# An antibody Fv against Synechocystis 1,4-dihydroxy-2-naphthoyl-CoA hydrolase

The binder covered a face of β-strands on the Synechocystis 1,4-dihydroxy-2-naphthoyl-CoA hydrolase, along with neighbouring loops, helical patches and both ends of the chain. All structures and binding outcomes described here were predicted computationally, not measured.

Target sequence: MGTFTYERQVYLADTDGAGVVYFNQFLQMCHEAYESWLSSEHLSLQNIISVGDFALPLVHASIDFFAPAHCGDRLLVNLTITQASAHRFCCDYEISQAESAQLLARAQTHHVCIALPERKKAPLPQPWQTAICDLDHP

Starting Fv: VH: QVQLVQSGAEVKKPGSSVKVSCKASGYTFTNSNLHWVRQAPGQGLEWIGVIFLRLDTAAYNQKFKGRATITADKSTSTAYMELSSLRSEDTAVYYCARTYQRSRDPRDRRTVWGQGTLVTVSS VL: QIQLTQSPSSLSASVGDRVTITCSASSSVFYIYWYQQKPGKAPKAWIYKTNKLESGVPSRFSGSGSGTDYTLTISSLQPEDFATYYCQQGLPVNVTFGGGTKVEIK

The predicted pose of the binder on its target:
Amino acid sequence: MGTFTYERQVYLADTDGAGVVYFNQFLQMCHEAYESWLSSEHLSLQNIISVGDFALPLVHASIDFFAPAHCGDRLLVNLTITQASAHRFCCDYEISQAESAQLLARAQTHHVCIALPERKKAPLPQPWQTAICDLDHP
Amino acid sequence: QVQLVQSGAEVKKPGSSVKVSCKASGYTFTNSNLHWVRQAPGQGLEWIGVIFLRLDTAAYNQKFKGRATITADKSTSTAYMELSSLRSEDTAVYYCARTYQRSRDPRDRRTVWGQGTLVTVSS
Amino acid sequence: QIQLTQSPSSLSASVGDRVTITCSASSSVFYIYWYQQKPGKAPKAWIYKTNKLESGVPSRFSGSGSGTDYTLTISSLQPEDFATYYCQQGLPVNVTFGGGTKVEIK
């Protein structure tokens, strides 16, 4: 079972007027973890955009909330990836307090690979399949 | 190939501390998370905490926060769990377990458990 | 924080029987992991991500479920399957285990 862990401090800008992290900011932290994982695999969303021969649109997102987070908290965002098909993968996230291990939120995103400019389903490119295999291993 | 070998059984007095070691081999130590789990005699499994070796940080079950300390020595590929202020209810077998491994070999990615270390706390 | 309730806590069965063990979570989880433990030995990883068998696990074992309700099924019990089975939830933190289900020879 493979996971990627992203450590993230909560800043004031992440919080709302009640002093707690607003729900959309948890999803932003999940995306940061995803990009941090890509960086660790020497992949780049910027390179995908500039070449422009495929895209990875997000086709589903969900999040459940369990407890608040506050400015100054240290969080752990744990990512695992399951490849559902040659052109589809699912990211599962758990966000926890680093010190107490208290669960704060769980999120899931679904991604589909499409070829451009046709916008038709296509297999994930080999560098992406290799990176996902490191996390999605039976 | 992947092995976790733990230190030997210990008998401790109430109020003392114990430090259990877990030596890893057969994989890249820093690409893993290493958990500590205990099992009291005749009882179920209880998670103590985890060390994220890539991040050099640990997270603990709140029940053990303040008493448990999980550390590692990367040069010897060895993790440690220290439990302080021991009580009789801390009598258990203590296991280390490895999760997450960046490897192409399916056998390397499976959760692997150490053999266990019996800690007996007797008055 | 998330409690896992296994049912039954023990069962007696004969070789060849179909055995079903349940694991109920106090709130929805993404995945359940299963471990097999024999007396005096460390637990072994058995089923991961709800329904995927670890390497070397016989095909008579299966896992299923979603949300809060999960099962481990043994289609035809064999002598080597007499053990205690534990379910587990949580991505590397917030790990909790079920109380275990002891499968005994009848």
């Amino acid at each position: 079972m493979g996971t990627f862990t992203y450590e993230r401090q909560v800043y004031l800008a992440d919080t709302d007027g009640a002093g707690v992290v607003y729900f959309n900011q948890f999803l932003q932290m999940c995306h940061e973890a995803y990009e941090s994982w890509l960086s660790s695999e020497h992949l780049s969303l910027q390179n995908i955009i500039s070449v422009g021969d495929f895209a990875l649109p997000l086709v589903h997102a969900s999040i459940d909330f369990f407890a608040p987070a506050h400015c100054g908290d240290r969080l752990l965002v744990n990512l695992t990836i399951t490849q559902a098909s040659a052109h589809r993968f699912c990211c599962d996230y758990e966000i926890s307090q680093a010190e107490s291990a208290q669960l704060l939120a769980r999120a899931q995103t679904h991604h589909v690979c499409i070829a451009l400019p046709e916008r038709k389903k296509a297999p994930l490119p080999q560098p992406w399949q290799t990176a996902i295999c490191d996390l999605d291993h039976p | 190939q992947v092995q976790l070998v733990q230190s030997g059984a210990e008998v401790k007095k109430p109020g003392s501390s114990v430090k259990v070691s877990c030596k890893a081999s057969g994989y890249t130590f820093t690409n893993s998370n290493l958990h500590w789990v205990r099992q009291a005699p005749g009882q179920g499994l209880e998670w103590i905490g985890v060390i994220f070796l890539r991040l050099d940080t640990a997270a603990y079950n709140q029940k053990f926060k303040g008493r448990a300390t999980i550390t590692a020595d990367k040069s010897t590929s060895t993790a440690y769990m220290e439990l302080s202020s021991l009580r009789s209810e801390d009598t258990a077998v203590y296991y280390c377990a490895r999760t997450y491994q960046r490897s192409r070999d399916p056998r390397d990615r499976r959760t692997v458990w150490g053999q266990g270390t019996l800690v007996t706390v007797s008055s | 924080q998330i409690q896992l309730t296994q049912s039954p806590s023990s069962l007696s069965a004969s070789v060849g029987d179909r055995v079903t063990i349940t694991c109920s979570a106090s709130s929805s989880v993404f995945y359940i992991y299963w471990y097999q433990q024999k007396p005096g030995k460390a637990p072994k990883a058995w089923i991961y991500k709800t329904n995927k068998l670890e390497s070397g696990v016989p095909s008579r074992f299966s896992g299923s479920g979603s949300g809060t309700d999960y099962t481990l099924t043994i289609s035809s019990l064999q002598p080597e399957d007499f053990a205690t089975y534990y379910c587990q939830q949580g991505l590397p933190v917030n790990v909790t285990f079920g109380g275990g289900t002891k499968v005994e020879i009848k």

H: and L: mark the binder's heavy and light chains, and unprefixed residues belong to the target. Numbering is sequential along each chain. Each variant was made from the best design so far, initially the starting Fv, and a replacement was carried forward only where stated.

## CDR-L3 and the heavy-chain loops

Replacing L:asparagine 94 with tyrosine likely made a much poorer binder than the starting design. L:Asn94 had hydrogen-bonded to Ser96 and the backbones of Ala101 and Leu103, while resting against Gln102 and Leu103. The variant could not be placed reliably, perhaps because the ring was too bulky for this polar niche.

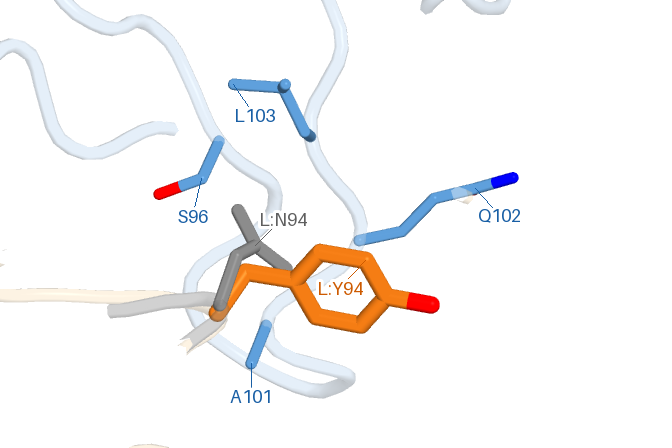
L:asparagine 94 (gray) to tyrosine (orange), with target residues Ser96, Ala101, Gln102 and Leu103 in blue. Only one of the repeated predictions is pictured each time, with dashes for its possible hydrogen bonds; some don't hold up in repeat predictions, and the text doesn't count them.

With H:arginine 104 changed to tyrosine, the complex was predicted to form less readily. This CDR-H3 arginine had made a salt bridge with Asp134. The new contacts were uncertain, but a neutral ring could not have supplied that charge pairing.

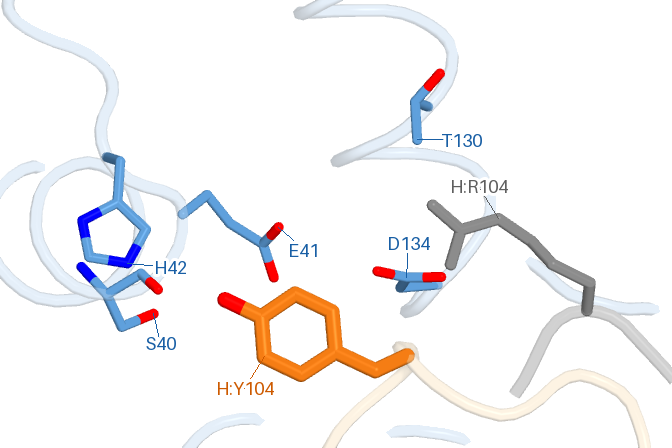
H:arginine 104 to tyrosine, overlaid on the earlier pose near Ser40, Glu41 and Asp134.

The modelled affinity of the H:threonine 57 to alanine variant was far lower than that of the best design so far. In CDR-H2, H:Thr57 had only grazed Glu7 and Arg74, and the alanine variant had no dependable placement. Such light contacts did not explain so large a loss.

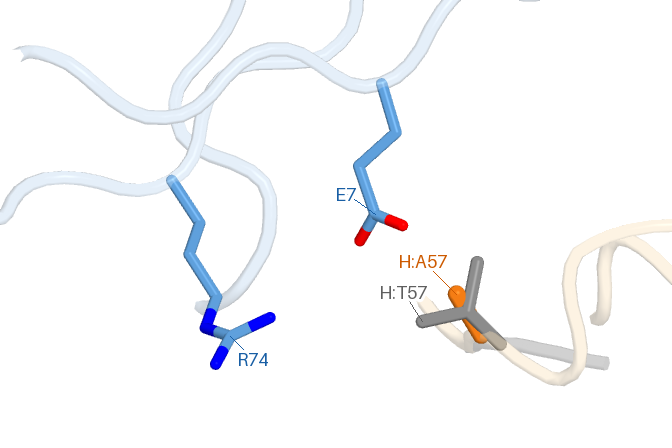
H:threonine 57 to alanine, beside Glu7 and Arg74.

Once L:leucine 91 became threonine, the complex was expected to be less stable. This CDR-L3 leucine had lain against Thr80 and Glu94, with its backbone hydrogen-bonded to Glu94. The variant's position was unresolved, though the shorter, more polar side chain probably covered the strands less well.

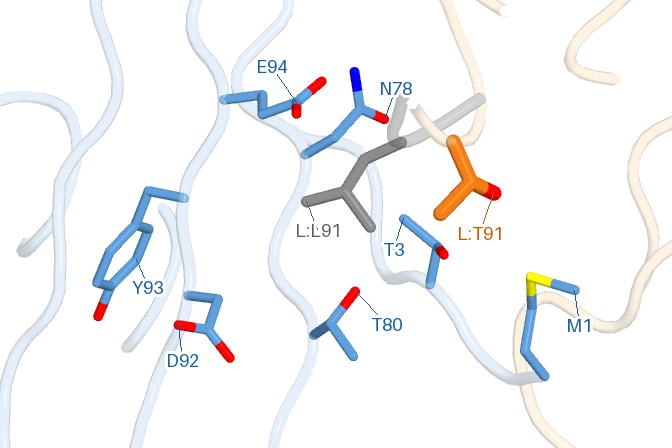
L:leucine 91 to threonine, near Asn78, Thr80 and Glu94.

## Around CDR-L2 and CDR-H2

In the L:lysine 49 to serine variant, predicted recognition of the target was far poorer. From CDR-L2, L:Lys49 had formed a salt bridge with Asp136 and hydrogen bonds to Thr82 and the Ile81 backbone. No trustworthy arrangement emerged for serine, plausibly because it lacked both reach and charge.

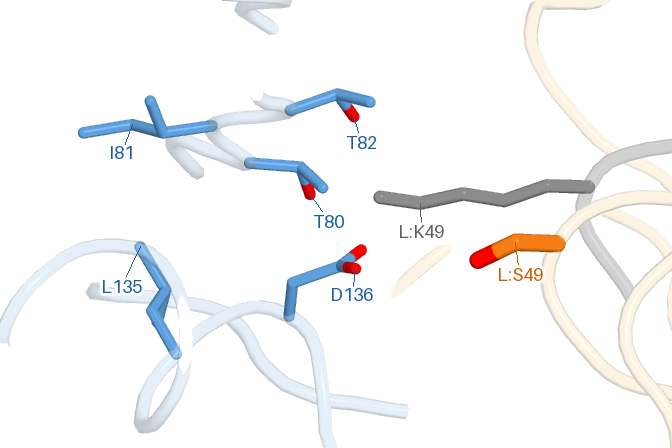
L:lysine 49 to serine, near Ile81, Thr82 and Asp136.

Changing H:leucine 55 to serine likely gave a much weaker binder than the best design so far. This CDR-H2 leucine had packed against Thr5. Serine's contacts remained uncertain, but a small hydroxyl side chain would have offered little nonpolar surface to that strand.

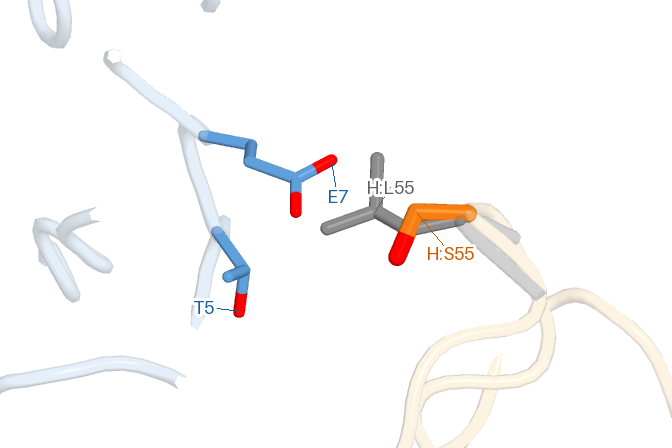
H:leucine 55 to serine, overlaid on the earlier pose beside Thr5 and Glu7.

When L:lysine 49 was changed to threonine, the complex was computed to form less readily. The lysine's links to Ile81, Thr82 and Asp136 gave way to an ill-defined pose. Threonine cost less than serine, but both results suggested a need for a long, positively charged side chain.

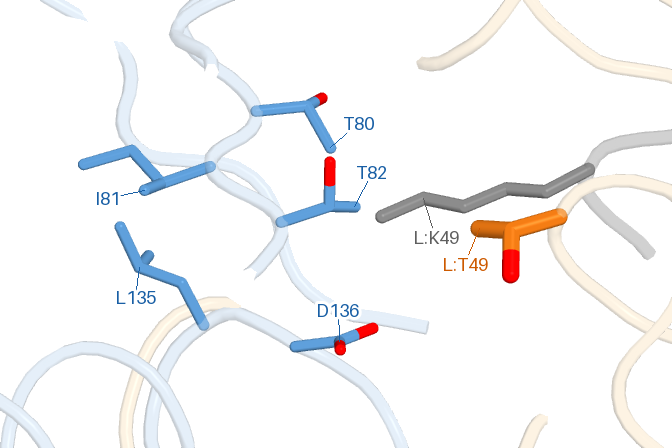
L:lysine 49 to threonine, near Ile81, Thr82 and Asp136.

For the L:tyrosine 48 to asparagine variant, predicted affinity was far lower. This framework tyrosine had leaned on His137 and hydrogen-bonded to the backbones of His137 and Pro138. The variant could not be positioned with confidence. Although asparagine can form hydrogen bonds, it probably lacked the length and ring surface to hold the target's tail.

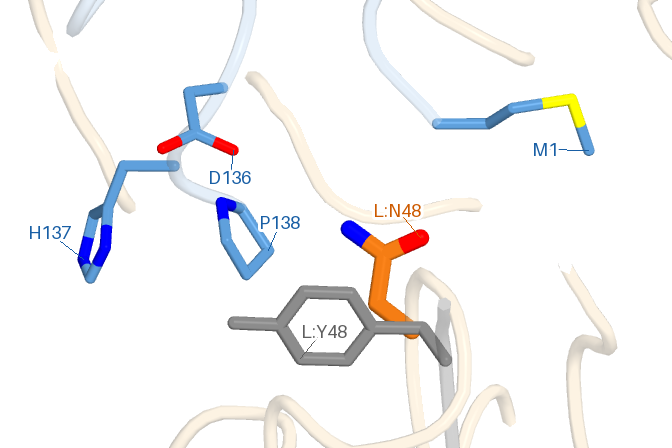
L:tyrosine 48 to asparagine, near Met1, Asp136, His137 and Pro138.

## The heavy chain at the target's termini and first strand

With H:arginine 109 replaced by leucine, the modelled complex was less stable. This CDR-H3 arginine had paired with Asp134, touched Cys133 and His137, and shared a backbone hydrogen bond with Met1. Leucine's placement was unclear. It could in principle keep the backbone bond, so the missing charge was the likelier cause.

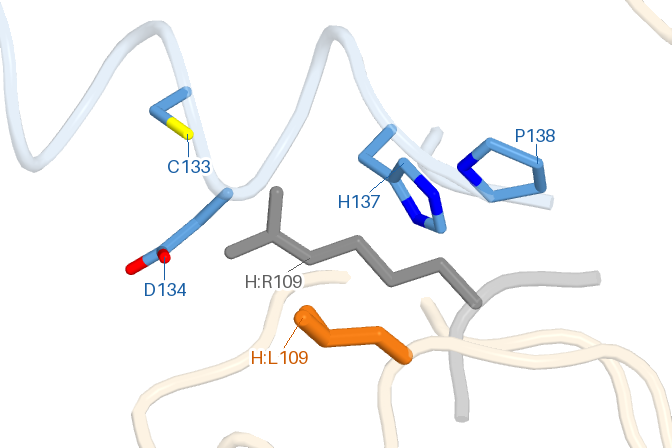
H:arginine 109 to leucine, near Cys133, Asp134 and His137.

In the H:arginine 54 to lysine variant, computed recognition was much poorer. H:Arg54 in CDR-H2 had lain against Phe4 and hydrogen-bonded to the Thr5 backbone. Lysine kept the charge yet gave no reliable pose, suggesting that arginine's flat guanidinium group, suited to both aromatic packing and hydrogen bonding, mattered here.

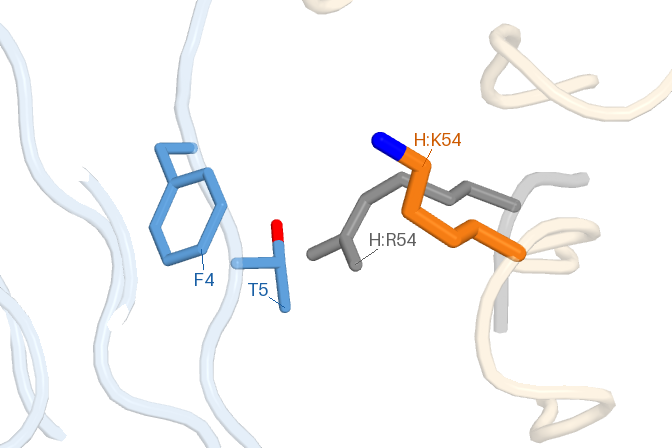
H:arginine 54 to lysine, beside Phe4 and Thr5.

The replacement of H:phenylalanine 52 with arginine likely produced a far poorer binder. The CDR-H2 ring had covered Thr5 and Leu76, whereas the arginine's contacts could not be assigned. A flexible, charged side chain was presumably a poor match for this largely nonpolar patch.

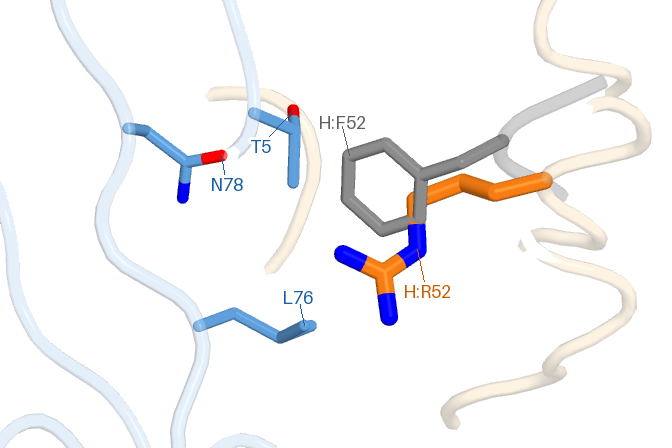
H:phenylalanine 52 to arginine, near Thr5, Leu76 and Asn78.

## The strand face and CDR-H3

With L:valine 93 changed to alanine, the complex was predicted to form more readily, and the replacement was carried forward. In CDR-L3, valine had brushed Leu76, Asn78, Glu94, Ser96 and Ala101, and alanine still brushed all but Glu94. Elsewhere, L:Leu91 gained packing against Asn78, while H:Arg109 lost its His137 contact and L:Asn94 its bond to the Ala101 backbone. The smaller side chain may have let the loop settle differently, though these mixed changes gave no clear explanation.

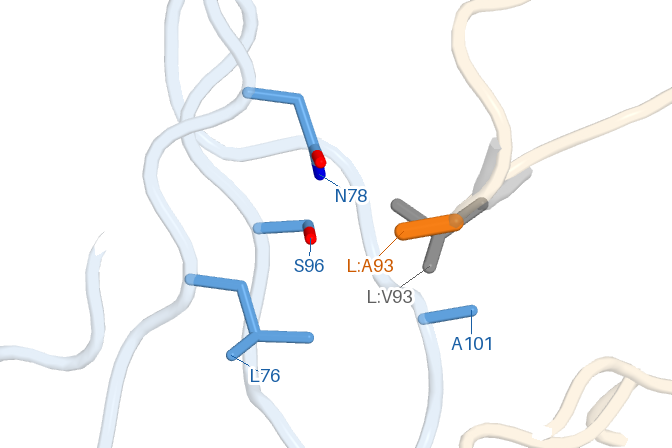
L:valine 93 to alanine, near Leu76, Asn78, Ser96 and Ala101.

The expected affinity of the L:leucine 91 to glutamine variant was far below that of the best design so far, which now carried L:Ala93. Leucine had packed against Asn78, Thr80 and Glu94, while glutamine yielded no credible pose. As with threonine, a polar side chain seemed unable to replace leucine's nonpolar bulk.

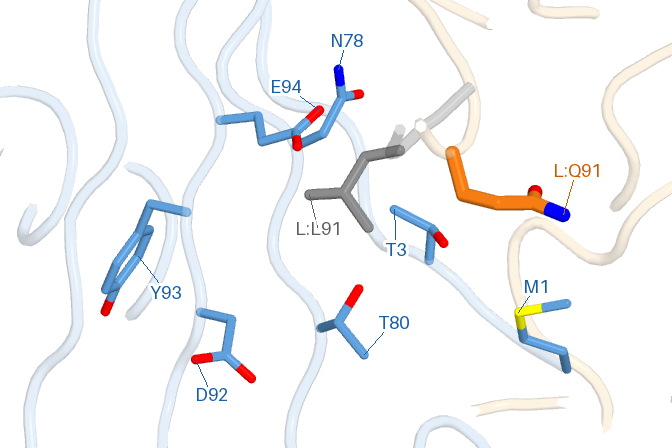
L:leucine 91 to glutamine, near Asn78, Thr80 and Glu94.

In the H:proline 106 to serine variant, modelled recognition was better, and serine was kept alongside L:Ala93. Neither residue at this CDR-H3 position made a lasting target contact. H:Tyr100 gained a backbone-to-backbone hydrogen bond with Thr3, while the H:Arg102 bond to Ser40, the H:Arg104 salt bridge with Asp134 and the L:Tyr48 packing against Pro138 disappeared. Any benefit was probably indirect, perhaps from releasing proline's constraint on the loop.

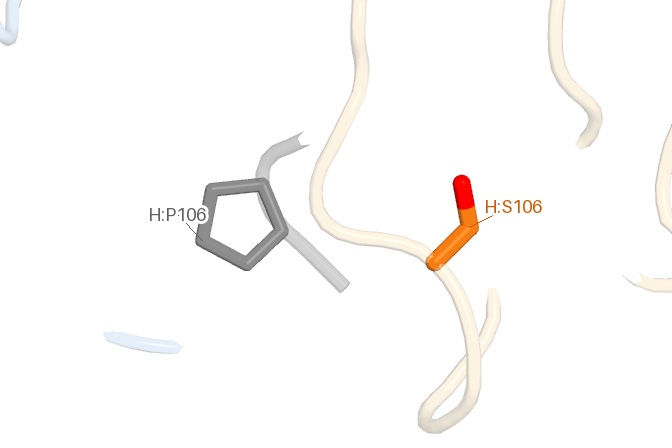
H:proline 106 to serine, with the earlier binder overlaid on the new pose and no target residue near enough to draw.

Changing H:phenylalanine 52 to serine likely made a much poorer binder than the best design so far. The ring's packing against Thr5 and Leu76 gave way to an uncertain placement. Small serine and large arginine had both fared badly, pointing to a need for hydrophobic surface here.

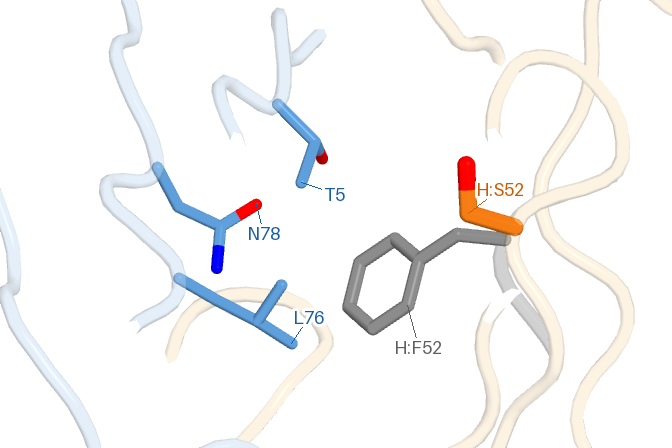
H:phenylalanine 52 to serine, near Thr5, Leu76 and Asn78.

When H:glutamine 101 was changed to glutamate, the complex was predicted to form far more readily, and the replacement was retained. In CDR-H3, glutamine had only skimmed Thr3, Phe4 and Thr5, whereas glutamate packed against Phe4 and hydrogen-bonded to the Thr5 backbone. A carboxylate is a strong acceptor for a backbone NH, which may have anchored the loop. H:Tyr100 also gained packing against Asp134 and a bond to its backbone, and H:Arg102 bonded to the Ser40 backbone, while L:Gln89 lost a hydrogen bond to Arg106.

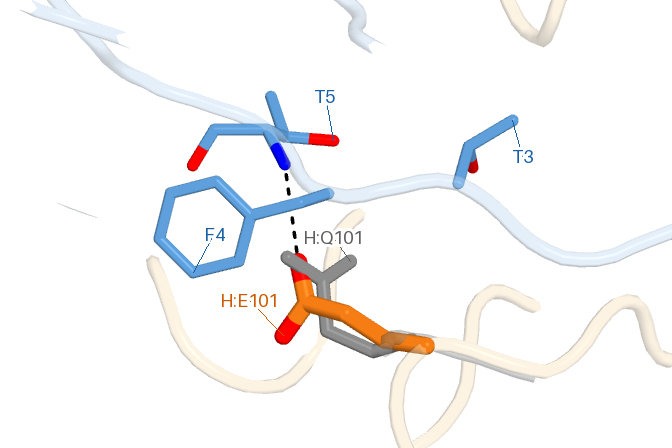
H:glutamine 101 to glutamate, beside Thr3, Phe4 and Thr5.

## The whole interface

The best design overall combined L:Ala93, H:Ser106 and H:Glu101. It was predicted to bind far better than the start, with a confidently modelled interface.

Final Fv: VH: QVQLVQSGAEVKKPGSSVKVSCKASGYTFTNSNLHWVRQAPGQGLEWIGVIFLRLDTAAYNQKFKGRATITADKSTSTAYMELSSLRSEDTAVYYCARTYERSRDSRDRRTVWGQGTLVTVSS VL: QIQLTQSPSSLSASVGDRVTITCSASSSVFYIYWYQQKPGKAPKAWIYKTNKLESGVPSRFSGSGSGTDYTLTISSLQPEDFATYYCQQGLPANVTFGGGTKVEIK

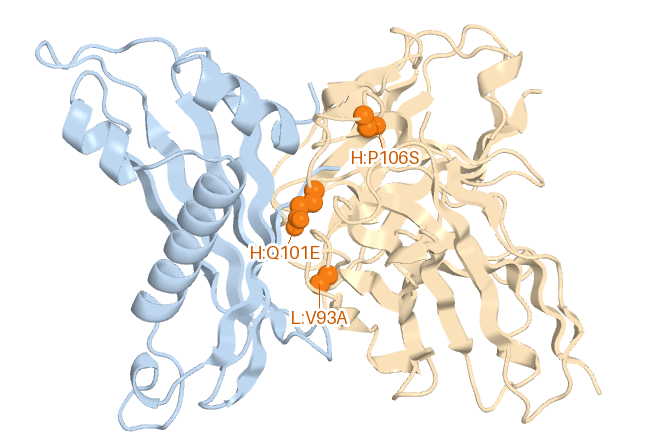
The final complex, with the target in pale blue, the binder in pale orange and side chains that differ from the start as orange spheres.

Around Phe4, Thr5 and Leu76, the predictions favored hydrophobic side chains at H:52 and H:55, arginine at H:54 and glutamate at H:101, the last two both bonding to the Thr5 backbone. They also favored threonine at H:57, which hydrogen-bonded to Glu7 in the final model. Near Asp134 and Asp136, they preferred long, positive side chains at L:49, H:104 and H:109, although of their original salt bridges only that of L:Lys49 persisted, with H:Arg104 now paired to Glu41. Tyrosine at L:48 suited His137.

In CDR-L3, the predictions favored leucine at L:91, a small residue at L:93 and asparagine over tyrosine at L:94, even though that asparagine's contacts were not prominent in the final model. Away from direct contact, they preferred serine to proline at H:106. The replacements to avoid were those that made hydrophobic contacts polar, removed positive charge near the acidic C-terminal helix, shortened side chains reaching the target's backbone, or treated lysine as equivalent to arginine beside Phe4.